# Reading a minibinder's interface with a Mut7-C RNase domain protein

The starting design is a 75-residue minibinder that lays its N-terminal loop along a strand of the target, a Mut7-C RNase domain-containing protein from Desulfosarcina. Its first and third helices lean against a neighboring target helix.

Target: MRFAVDASLGKLGRLLRSAGFDTLCQHECRQGRFWDRIEPERVILTRTQAIQRRFSGRSLVFIKNNDPLRQLQQVVTEQGILKEDIHPFSRCIVCNAAIVKVDKRSVWGRVPAYVWHHYPAFNECRCCHRIFWAGSHHDRVCRKFETIFQNEERQSHA

Starting design: PNYYQDPEDPNEHAEFYANQIKDLIKNSGKAGKVSISELNKYLKAQERVDKGEKFSEEEVDSVFKLYLEIKKKLQ

Backbone model:
């Protein structure tokens, strides 16, 4: 499942990328033609009525809440996202490209020494070459999704 | 930078390495080999961790280097 988010949803877009979803973010487009190239299969996430009207008949979620966690909850619910659809540590939150495992020895000198000594495994973005590891960011993303799936469970029993 | 580090990662690492130093000192029969200067640096770092103070990357690197020096002396 792939997404496109409007300029007001930058935090939601980063959360979706952190979960492994291919997500295009309008705030990263400096030229103002973002919506002209959105593929038919992308789910559009917007708080803007003009975008909702422009893309009526497409897969679209009109985001109701200002809070990123509640926004993420709405997307998970309406799109039927399951726990097994979540792939943390698989996508660059900066450039949206896939990240791939790299040899830890090749990472030496490319991250802080205290990071290198702490973590056994690293990923690199093939596009921007940033190094990633499964640190506190990964853990926070996992906890956010745990909260969301707990809320889904409570609602299904209410 | 050539890496992504979450803003909370430096504090997580400061806590991790401070705890590692604490464990080395407590579990070693050689605690007397730690200099007074090194012990004072550790105690100041641990106090900052306990208060939830923010660490820069350079400050975390200093705690990490302190950990390596103490580890070398005690193992």
């Amino acid at each position: 499942m792939r997404f496109a988010v409007d300029a007001s949803l930058g935090k939601l877009g980063r959360l979706l990328r952190s979960a492994g979803f291919d997500t295009l973010c309008q705030h990263e487009c400096r030229q103002g033609r973002f919506w002209d190239r959105i593929e038919p299969e992308r789910v559009i996430l917007t708080r803007t009525q003009a975008i909702q009207r422009r893309f009526s008949g497409r897969s679209l979620v009109f985001i109701k809440n200002n809070d990123p966690l509640r926004q993420l909850q709405q997307v998970v619910t309406e799109q039927g996202i399951l726990k097994e659809d979540i792939h943390p540590f698989s996508r660059c939150i900066v450039c949206n490209a896939a990240i791939v495992k790299v040899d830890k020895r090749s990472v030496w000198g490319r991250v802080p020494a205290y990071v290198w000594h702490h973590y056994p495994a690293f990923n690199e973005c093939r596009c921007c070459h940033r190094i990633f590891w499964a640190g506190s960011h990964h853990d926070r993303v996992c906890r956010k999704f745990e909260t969301i799936f707990q809320n889904e469970e409570r609602q299904s029993h209410a | 930078p050539n890496y992504y580090q979450d803003p909370e990662d430096p504090n997580e690492h400061a806590e991790f390495y401070a705890n590692q130093i604490k464990d080395l000192i407590k579990n070693s029969g050689k605690a007397g080999k730690v200099s007074i200067s090194e012990l004072n640096k550790y105690l100041k770092a641990q106090e900052r961790v306990d208060k939830g103070e923010k660490f820069s990357e350079e400050e975390v690197d200093s705690v990490f280097k302190l950990y390596l020096e103490i580890k070398k002396k005690l193992q």

In the binder's loop, Asn2 and Tyr4 form backbone hydrogen bonds with the target's Ile131, and Asp6 forms a salt bridge with Arg140. The binder's helices gather around the target's Tyr114 and His118. Throughout, residues numbered above 75 belong to the target and all others to the binder.

All structures and binding outcomes here come from computation, and none has been measured. Each design is compared with its parent, the best design so far.

## Design 1

What follows from tryptophan in place of Tyr3, asparagine in place of Asp9 and arginine in place of His13? Tyr3 rests against Val111, Pro112, Ile131 and Trp133. Asp9 hydrogen-bonds to Ser136, and His13 to His118.

Result: This is a far poorer predicted binder. No reliable placement emerges, so contacts cannot explain the loss.

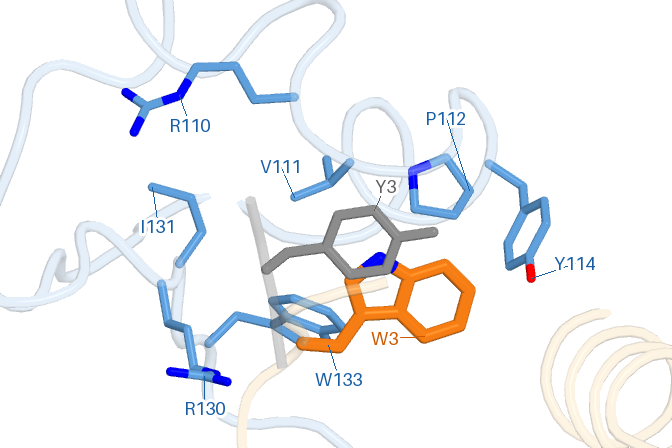
Tryptophan in place of Tyr3 near Val111, Pro112, Ile131 and Trp133, with the old side chain gray, the new one orange and target residues blue. In every panel, a dashed line is a polar contact in that particular model; the description keeps to bonds found in a majority of the models.

## Design 2

Asp6 pairs with Arg140, Tyr17 hydrogen-bonds to Tyr114's backbone, and Glu57 grazes Pro112 and Tyr114. How does histidine in place of Asp6 fare, with leucine in place of both Tyr17 and Glu57?

Result: The changes make a much poorer predicted binder, with an uncertain position. Removing an acid and a hydroxyl may cost useful polar bonds.

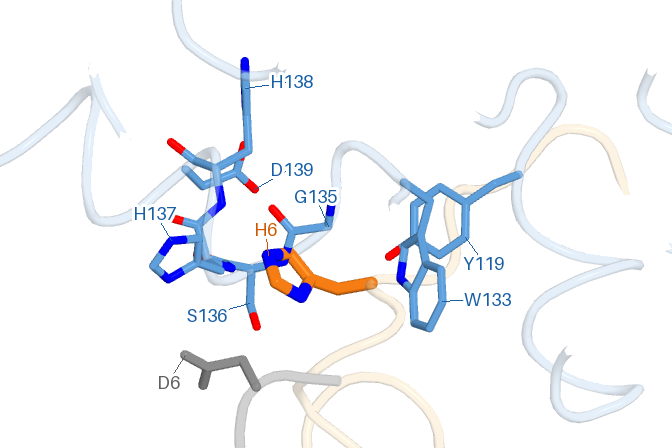
Histidine in place of Asp6, overlaid on the parent's pose near Ser136 and His137.

## Design 3

What about arginine in place of Tyr3, lysine in place of Tyr4 and tyrosine in place of His13? Tyr3 contacts the patch around Pro112, Tyr4 meets Ile93, Phe132 and His137, and His13 touches Tyr114, His118 and Tyr119.

Result: It is a far poorer predicted binder and has no dependable pose. Charged side chains probably suit the loop's largely nonpolar partners badly.

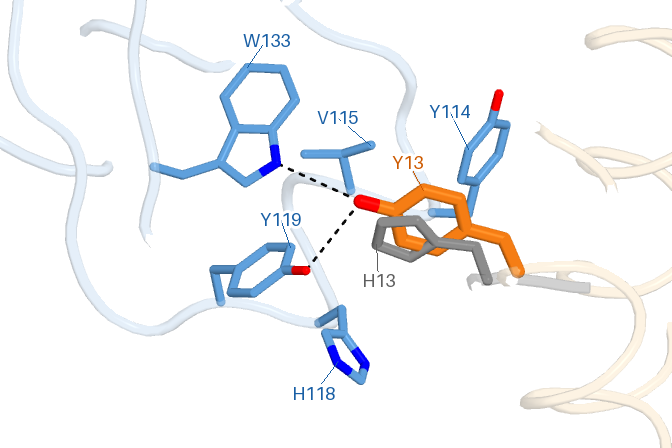
Tyrosine in place of His13, near Tyr114, His118 and Tyr119.

## Design 4

Asp9 bonds to Ser136, Asn11 has no lasting target contact, and Phe16 lies against His118. What happens with glutamate in place of Asp9, alanine in place of Asn11 and histidine in place of Phe16?

Result: This is a better predicted binder and becomes the parent. The longer Glu9 hydrogen-bonds to Trp133, while His16 keeps a ring against His118 and adds a hydrogen bond. Ala11 makes no steady contact. Elsewhere, His13 trades His118 for a bond to Tyr119, Glu8 pairs with Arg140, and Asn2 meets Arg130. The new polar bonds plausibly help, though no change is tested alone.

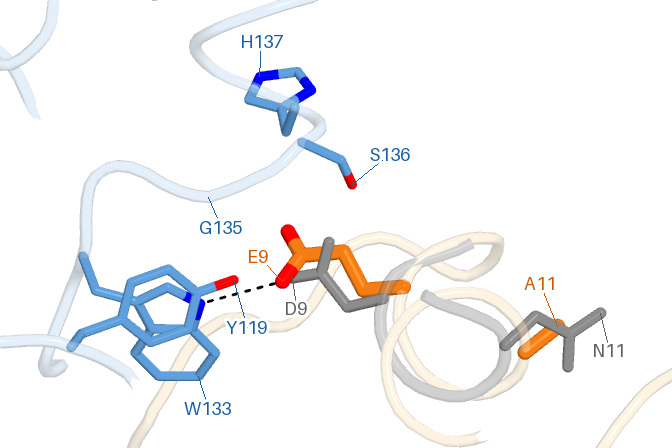
Glutamate in place of Asp9 and alanine in place of Asn11, with Tyr119, Trp133 and Ser136.

## Design 5

What is the effect of phenylalanine in place of Tyr4 and alanine in place of both Glu9 and Asp61? Tyr4 contacts Ile93 and Phe132, Glu9 bonds to Trp133, and Asp61 brushes Ala113 and Tyr114.

Result: A much poorer predicted binder emerges. Phe4 keeps the old contacts and adds His137, and Ala61 remains peripheral. Ala9 loses hold of the target, making it the likeliest cause.

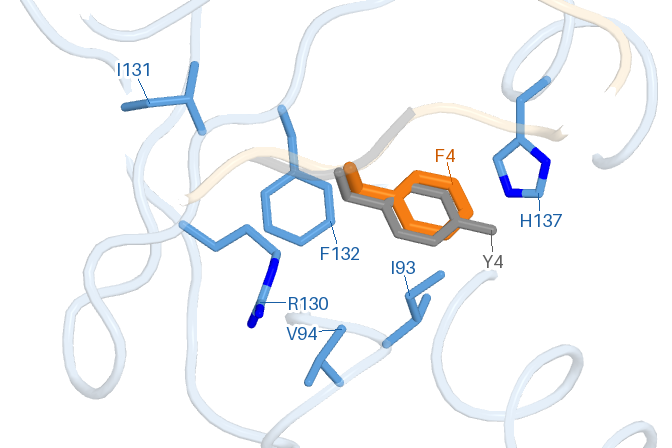
Phenylalanine in place of Tyr4, near Ile93, Phe132 and His137.

## Design 6

Tyr3 covers its nonpolar patch, Asp6 bonds to His137 and Arg140, and Glu9 to Trp133. How do glutamine in place of Tyr3, phenylalanine in place of Asp6 and tyrosine in place of Glu9 compare?

Result: Together they give a far poorer predicted binder. The pose moves and Asn2 loses its contacts. Gln3 makes only a backbone bond to Ile131, Phe6 meets Ile93 and His137, and Tyr9 bonds to Arg140. These contacts apparently cannot replace Tyr3's packing and Asp6's salt bridge.

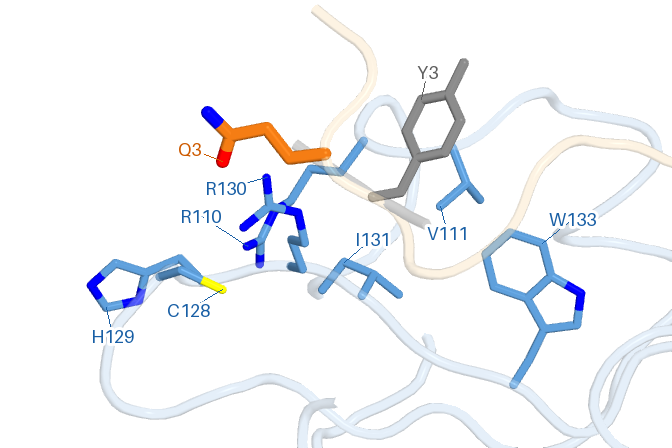
Glutamine in place of Tyr3, near Val111, Ile131 and Trp133.

## Design 7

What comes of aspartate in place of Asn2, histidine in place of Asp6 and tyrosine in place of Glu57? Asn2 bonds to Cys128's backbone and touches Arg130, Asp6 pairs with Arg140, and Glu57 skims Pro112 and Tyr114.

Result: The design is a much poorer predicted binder. Tyr57 settles against Pro112, Tyr114, Val115 and Trp133, but Asp2 drops the Cys128 bond and His6 lacks the salt bridge. Gln5 and His16 also lose hydrogen bonds. The polar losses seem to outweigh the added packing.

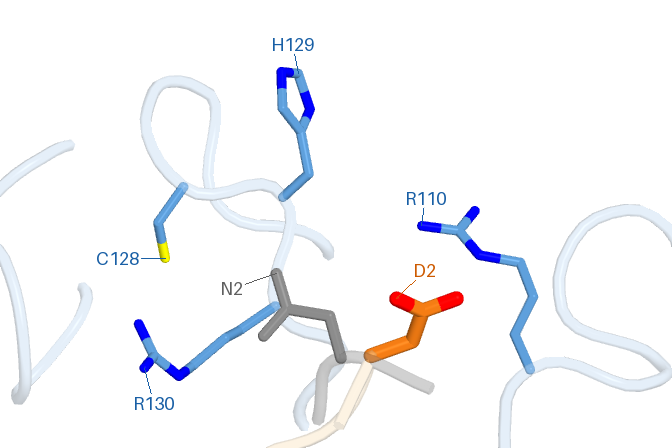
Aspartate in place of Asn2, near Arg110, Cys128 and Arg130.

## Design 8

Glu8 pairs with Arg140, Glu9 bonds to Trp133, and Tyr17 to Tyr114's backbone. What do glutamine in place of Glu8, tyrosine in place of Glu9 and asparagine in place of Tyr17 do?

Result: They yield a far poorer predicted binder, in an altered pose. Gln8 still hydrogen-bonds to Arg140, but without a charge. Tyr9 lies against Tyr114, Val115 and Tyr119, and Asn17 merely touches Tyr114. Losing the original polar links probably hurts.

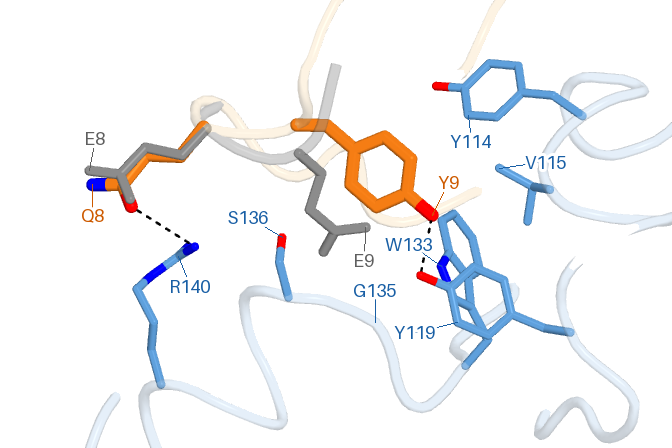
Tyrosine in place of Glu9 and glutamine in place of Glu8, with Tyr119, Trp133 and Arg140.

## Design 9

How does the binder take tyrosine in place of Gln5, aspartate in place of Glu9 and phenylalanine in place of His16? Gln5 bonds to Tyr114 and touches Trp133, Glu9 bonds to Trp133, and His16 to His118.

Result: It becomes a much poorer predicted binder. Tyr5 finds no steady partner, Asp9 returns to Ser136, and Phe16 touches His118 without bonding. Both the two reversions and the loss of Gln5 may contribute.

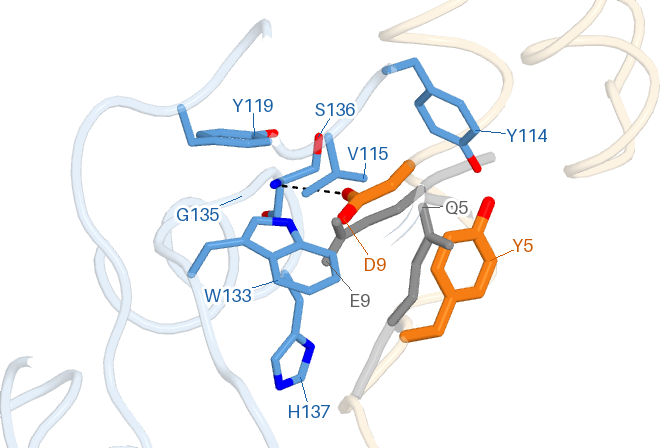
Aspartate in place of Glu9 and tyrosine in place of Gln5, with Tyr114, Trp133 and Ser136.

## Design 10

Tyr4 contacts Ile93 and Phe132, Gln5 bonds to Tyr114, and Asp6 to His137 and Arg140. What if tryptophan stands in place of all three?

Result: This is a far poorer predicted binder, with no trustworthy placement. Three bulky rings may crowd the loop while removing its polar links.

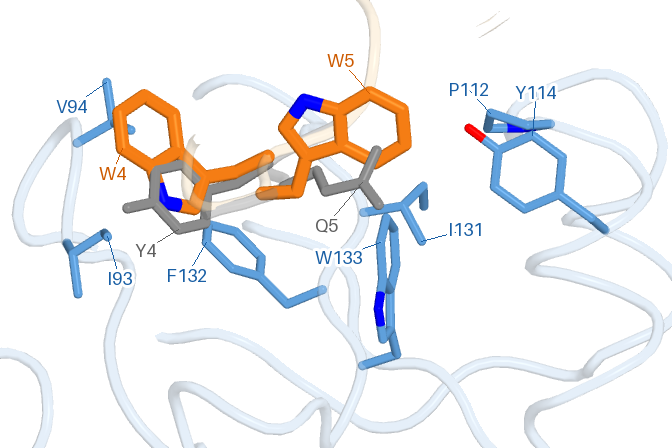
Tryptophan in place of Tyr4 and Gln5, with Ile93, Tyr114, Phe132 and Trp133.

## Design 11

What about arginine in place of Gln5, histidine in place of Asp6 and isoleucine in place of Val60? Gln5 and Val60 both contact Tyr114, and Asp6 bonds to His137 and Arg140.

Result: The outcome is a much poorer predicted binder. Arg5 and Ile60 preserve the old contacts, but His6 only rests against His137. That points to the lost Asp6 bonds as the likely cost.

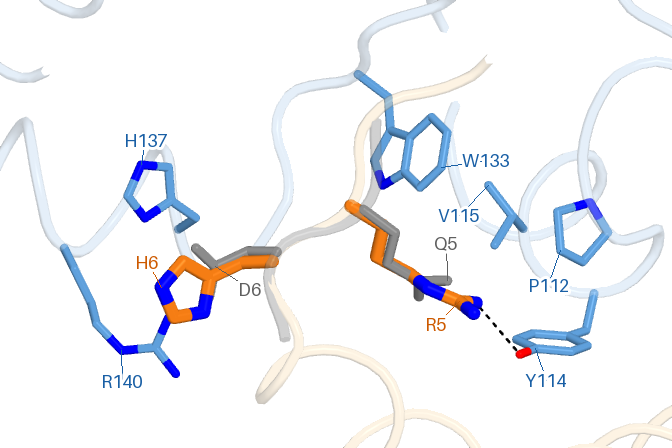
Arginine in place of Gln5 and histidine in place of Asp6, with Tyr114, Trp133, His137 and Arg140.

## Design 12

Tyr3 lies by Pro112, Tyr17 bonds to Tyr114's backbone, and Phe64 contacts Ala113, Tyr114 and His117. How do tryptophan in place of Tyr3, threonine in place of Tyr17 and tyrosine in place of Phe64 fare?

Result: They make a far poorer predicted binder. Its position is unresolved, leaving the cause open.

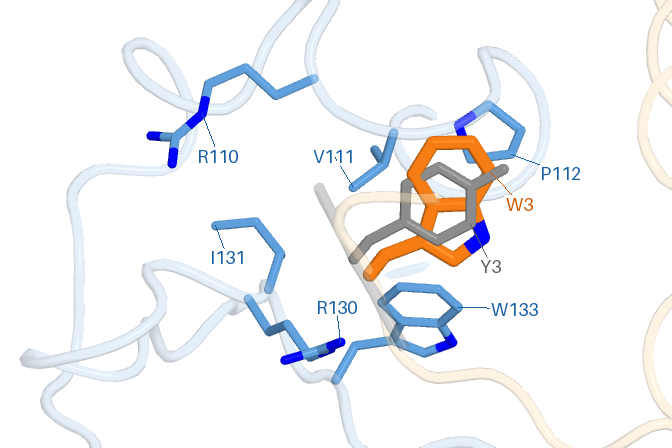
Tryptophan in place of Tyr3, near Val111, Pro112 and Trp133.

## Design 13

What follows from alanine in place of Tyr3 and leucine in place of both Phe64 and Tyr67? Tyr3 covers the Pro112 patch, Phe64 leans on the Tyr114 helix, and Tyr67 grazes His117.

Result: This too is a much poorer predicted binder, without a reliable pose. Removing the rings may leave too little contact surface.

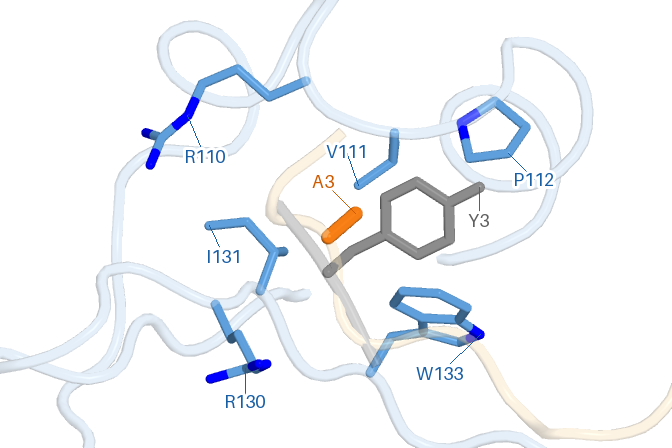
Alanine in place of Tyr3, near Pro112, Ile131 and Trp133.

## Design 14

Tyr3, Gln5 and Glu9 all contact Trp133. What happens with leucine in place of Tyr3, valine in place of Gln5 and phenylalanine in place of Glu9?

Result: A far poorer predicted binder results, and it cannot be placed with confidence. Nonpolar side chains cannot supply the hydrogen bonds of Gln5 and Glu9, which may matter.

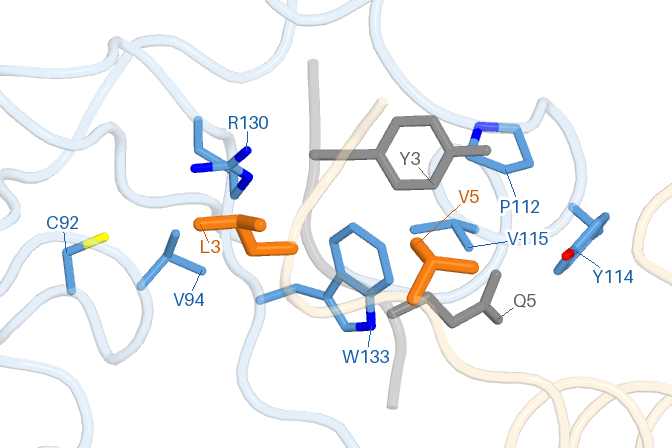
Leucine in place of Tyr3 and valine in place of Gln5, overlaid on the parent's pose near Pro112, Tyr114 and Trp133.

## Design 15

What is the effect of aspartate in place of Asn2 and arginine in place of both Gln5 and Glu12? Asn2 bonds to Cys128's backbone, Gln5 to Tyr114, and Glu12 to Ser136 and Arg140.

Result: The design is a much poorer predicted binder. Arg12 finds Gly135's backbone and a salt bridge with Asp139, but Asp2 keeps only its Ile131 backbone bond and Arg5 disengages. The weakened loop contacts are a plausible cause.

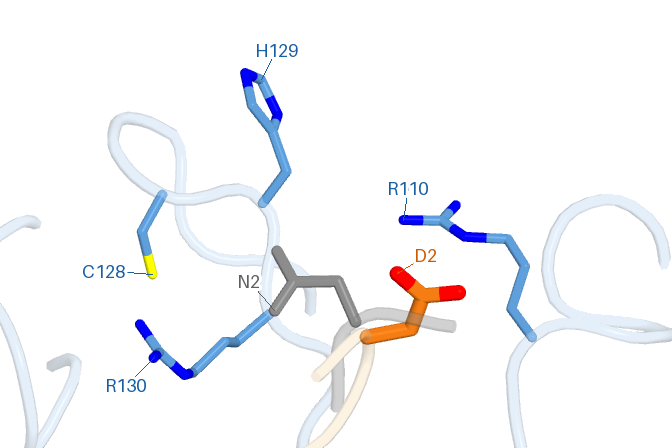
Aspartate in place of Asn2, with Cys128, His129 and Arg130.

## Design 16

Pro1 has no lasting target contact, while Asn2 and Tyr4 line the Ile131 strand. How do tryptophan in place of Pro1, leucine in place of Asn2 and lysine in place of Tyr4 compare?

Result: They produce a far poorer predicted binder with no settled pose. Losing Asn2's amide and Tyr4's ring may loosen the strand pairing.

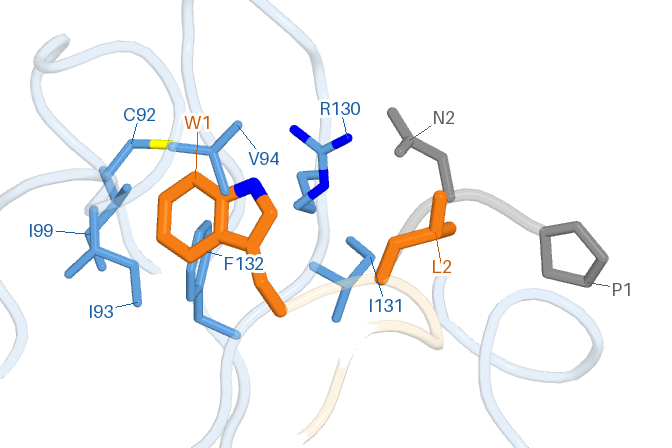
Leucine in place of Asn2 and tryptophan in place of Pro1, overlaid on the parent's pose near Ile93, Arg130 and Ile131.

## Design 17

What comes of asparagine in place of Glu12, leucine in place of His13 and serine in place of Asp61? Glu12 bonds to Ser136 and Arg140, His13 touches Tyr114 and bonds to Tyr119, and Asp61 brushes Ala113 and Tyr114.

Result: This is a better predicted binder, and its changes are kept. Leu13 nestles among Tyr114, Val115, His118 and Tyr119, and Ser61 rests against Tyr114. Asn12 keeps the Ser136 bond but gives up the salt bridge, while Glu9 gains a bond to Tyr119. A compact nonpolar side chain seems to suit this ring-lined hollow, although the three changes cannot be separated.

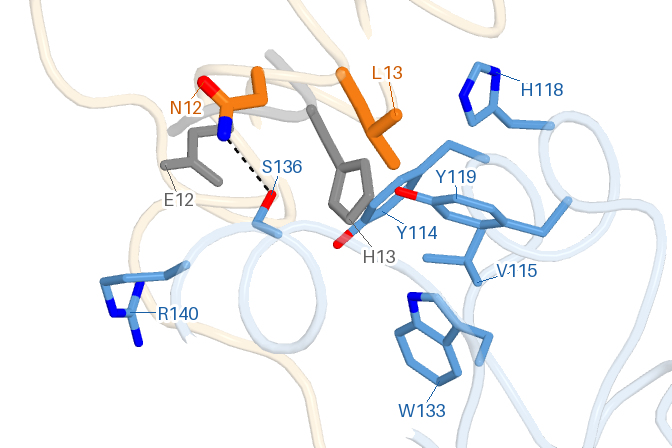
Leucine in place of His13 and asparagine in place of Glu12, with Tyr114, Val115, His118, Tyr119 and Ser136.

## What this target wants

Design 17, which also carries the changes of design 4, is the best overall. It is a far better predicted binder than the starting design, with a confidently modelled interface.

Final design: PNYYQDPEEPANLAEHYANQIKDLIKNSGKAGKVSISELNKYLKAQERVDKGEKFSEEEVSSVFKLYLEIKKKLQ

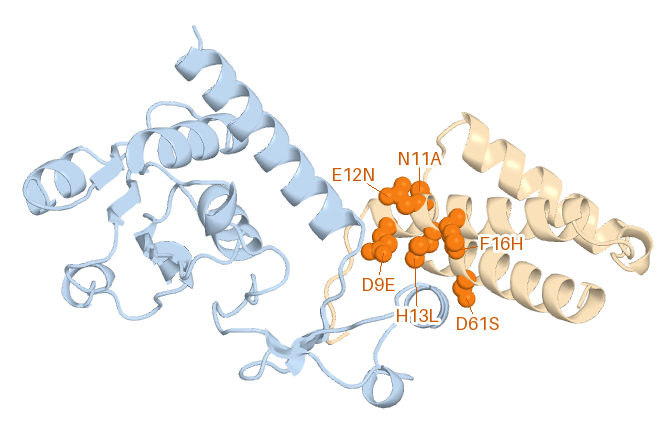
The final complex, with the target pale blue, the binder pale orange and side chains that differ from the start as orange spheres.

The predictions favor an intact binder loop along the target's Ile131 strand. That means an amide at position 2, tyrosines at 3 and 4 on the nonpolar patches, glutamine at 5 for Tyr114, and aspartate at 6 for Arg140.

In the first helix they favor glutamate at 8 for Arg140 and at 9 for Trp133 and Tyr119, asparagine at 12 for Ser136, leucine at 13 in the hollow, and histidine at 16 for His118. Tyr17, Val60, Ser61 and Phe64 surround the target's Tyr114.

They disfavor replacing Tyr3, removing the acid at 6, putting arginine or tyrosine at 13, and trading the loop's hydrogen bonds for bulk. Because every design combines changes, these single-position preferences remain inferences.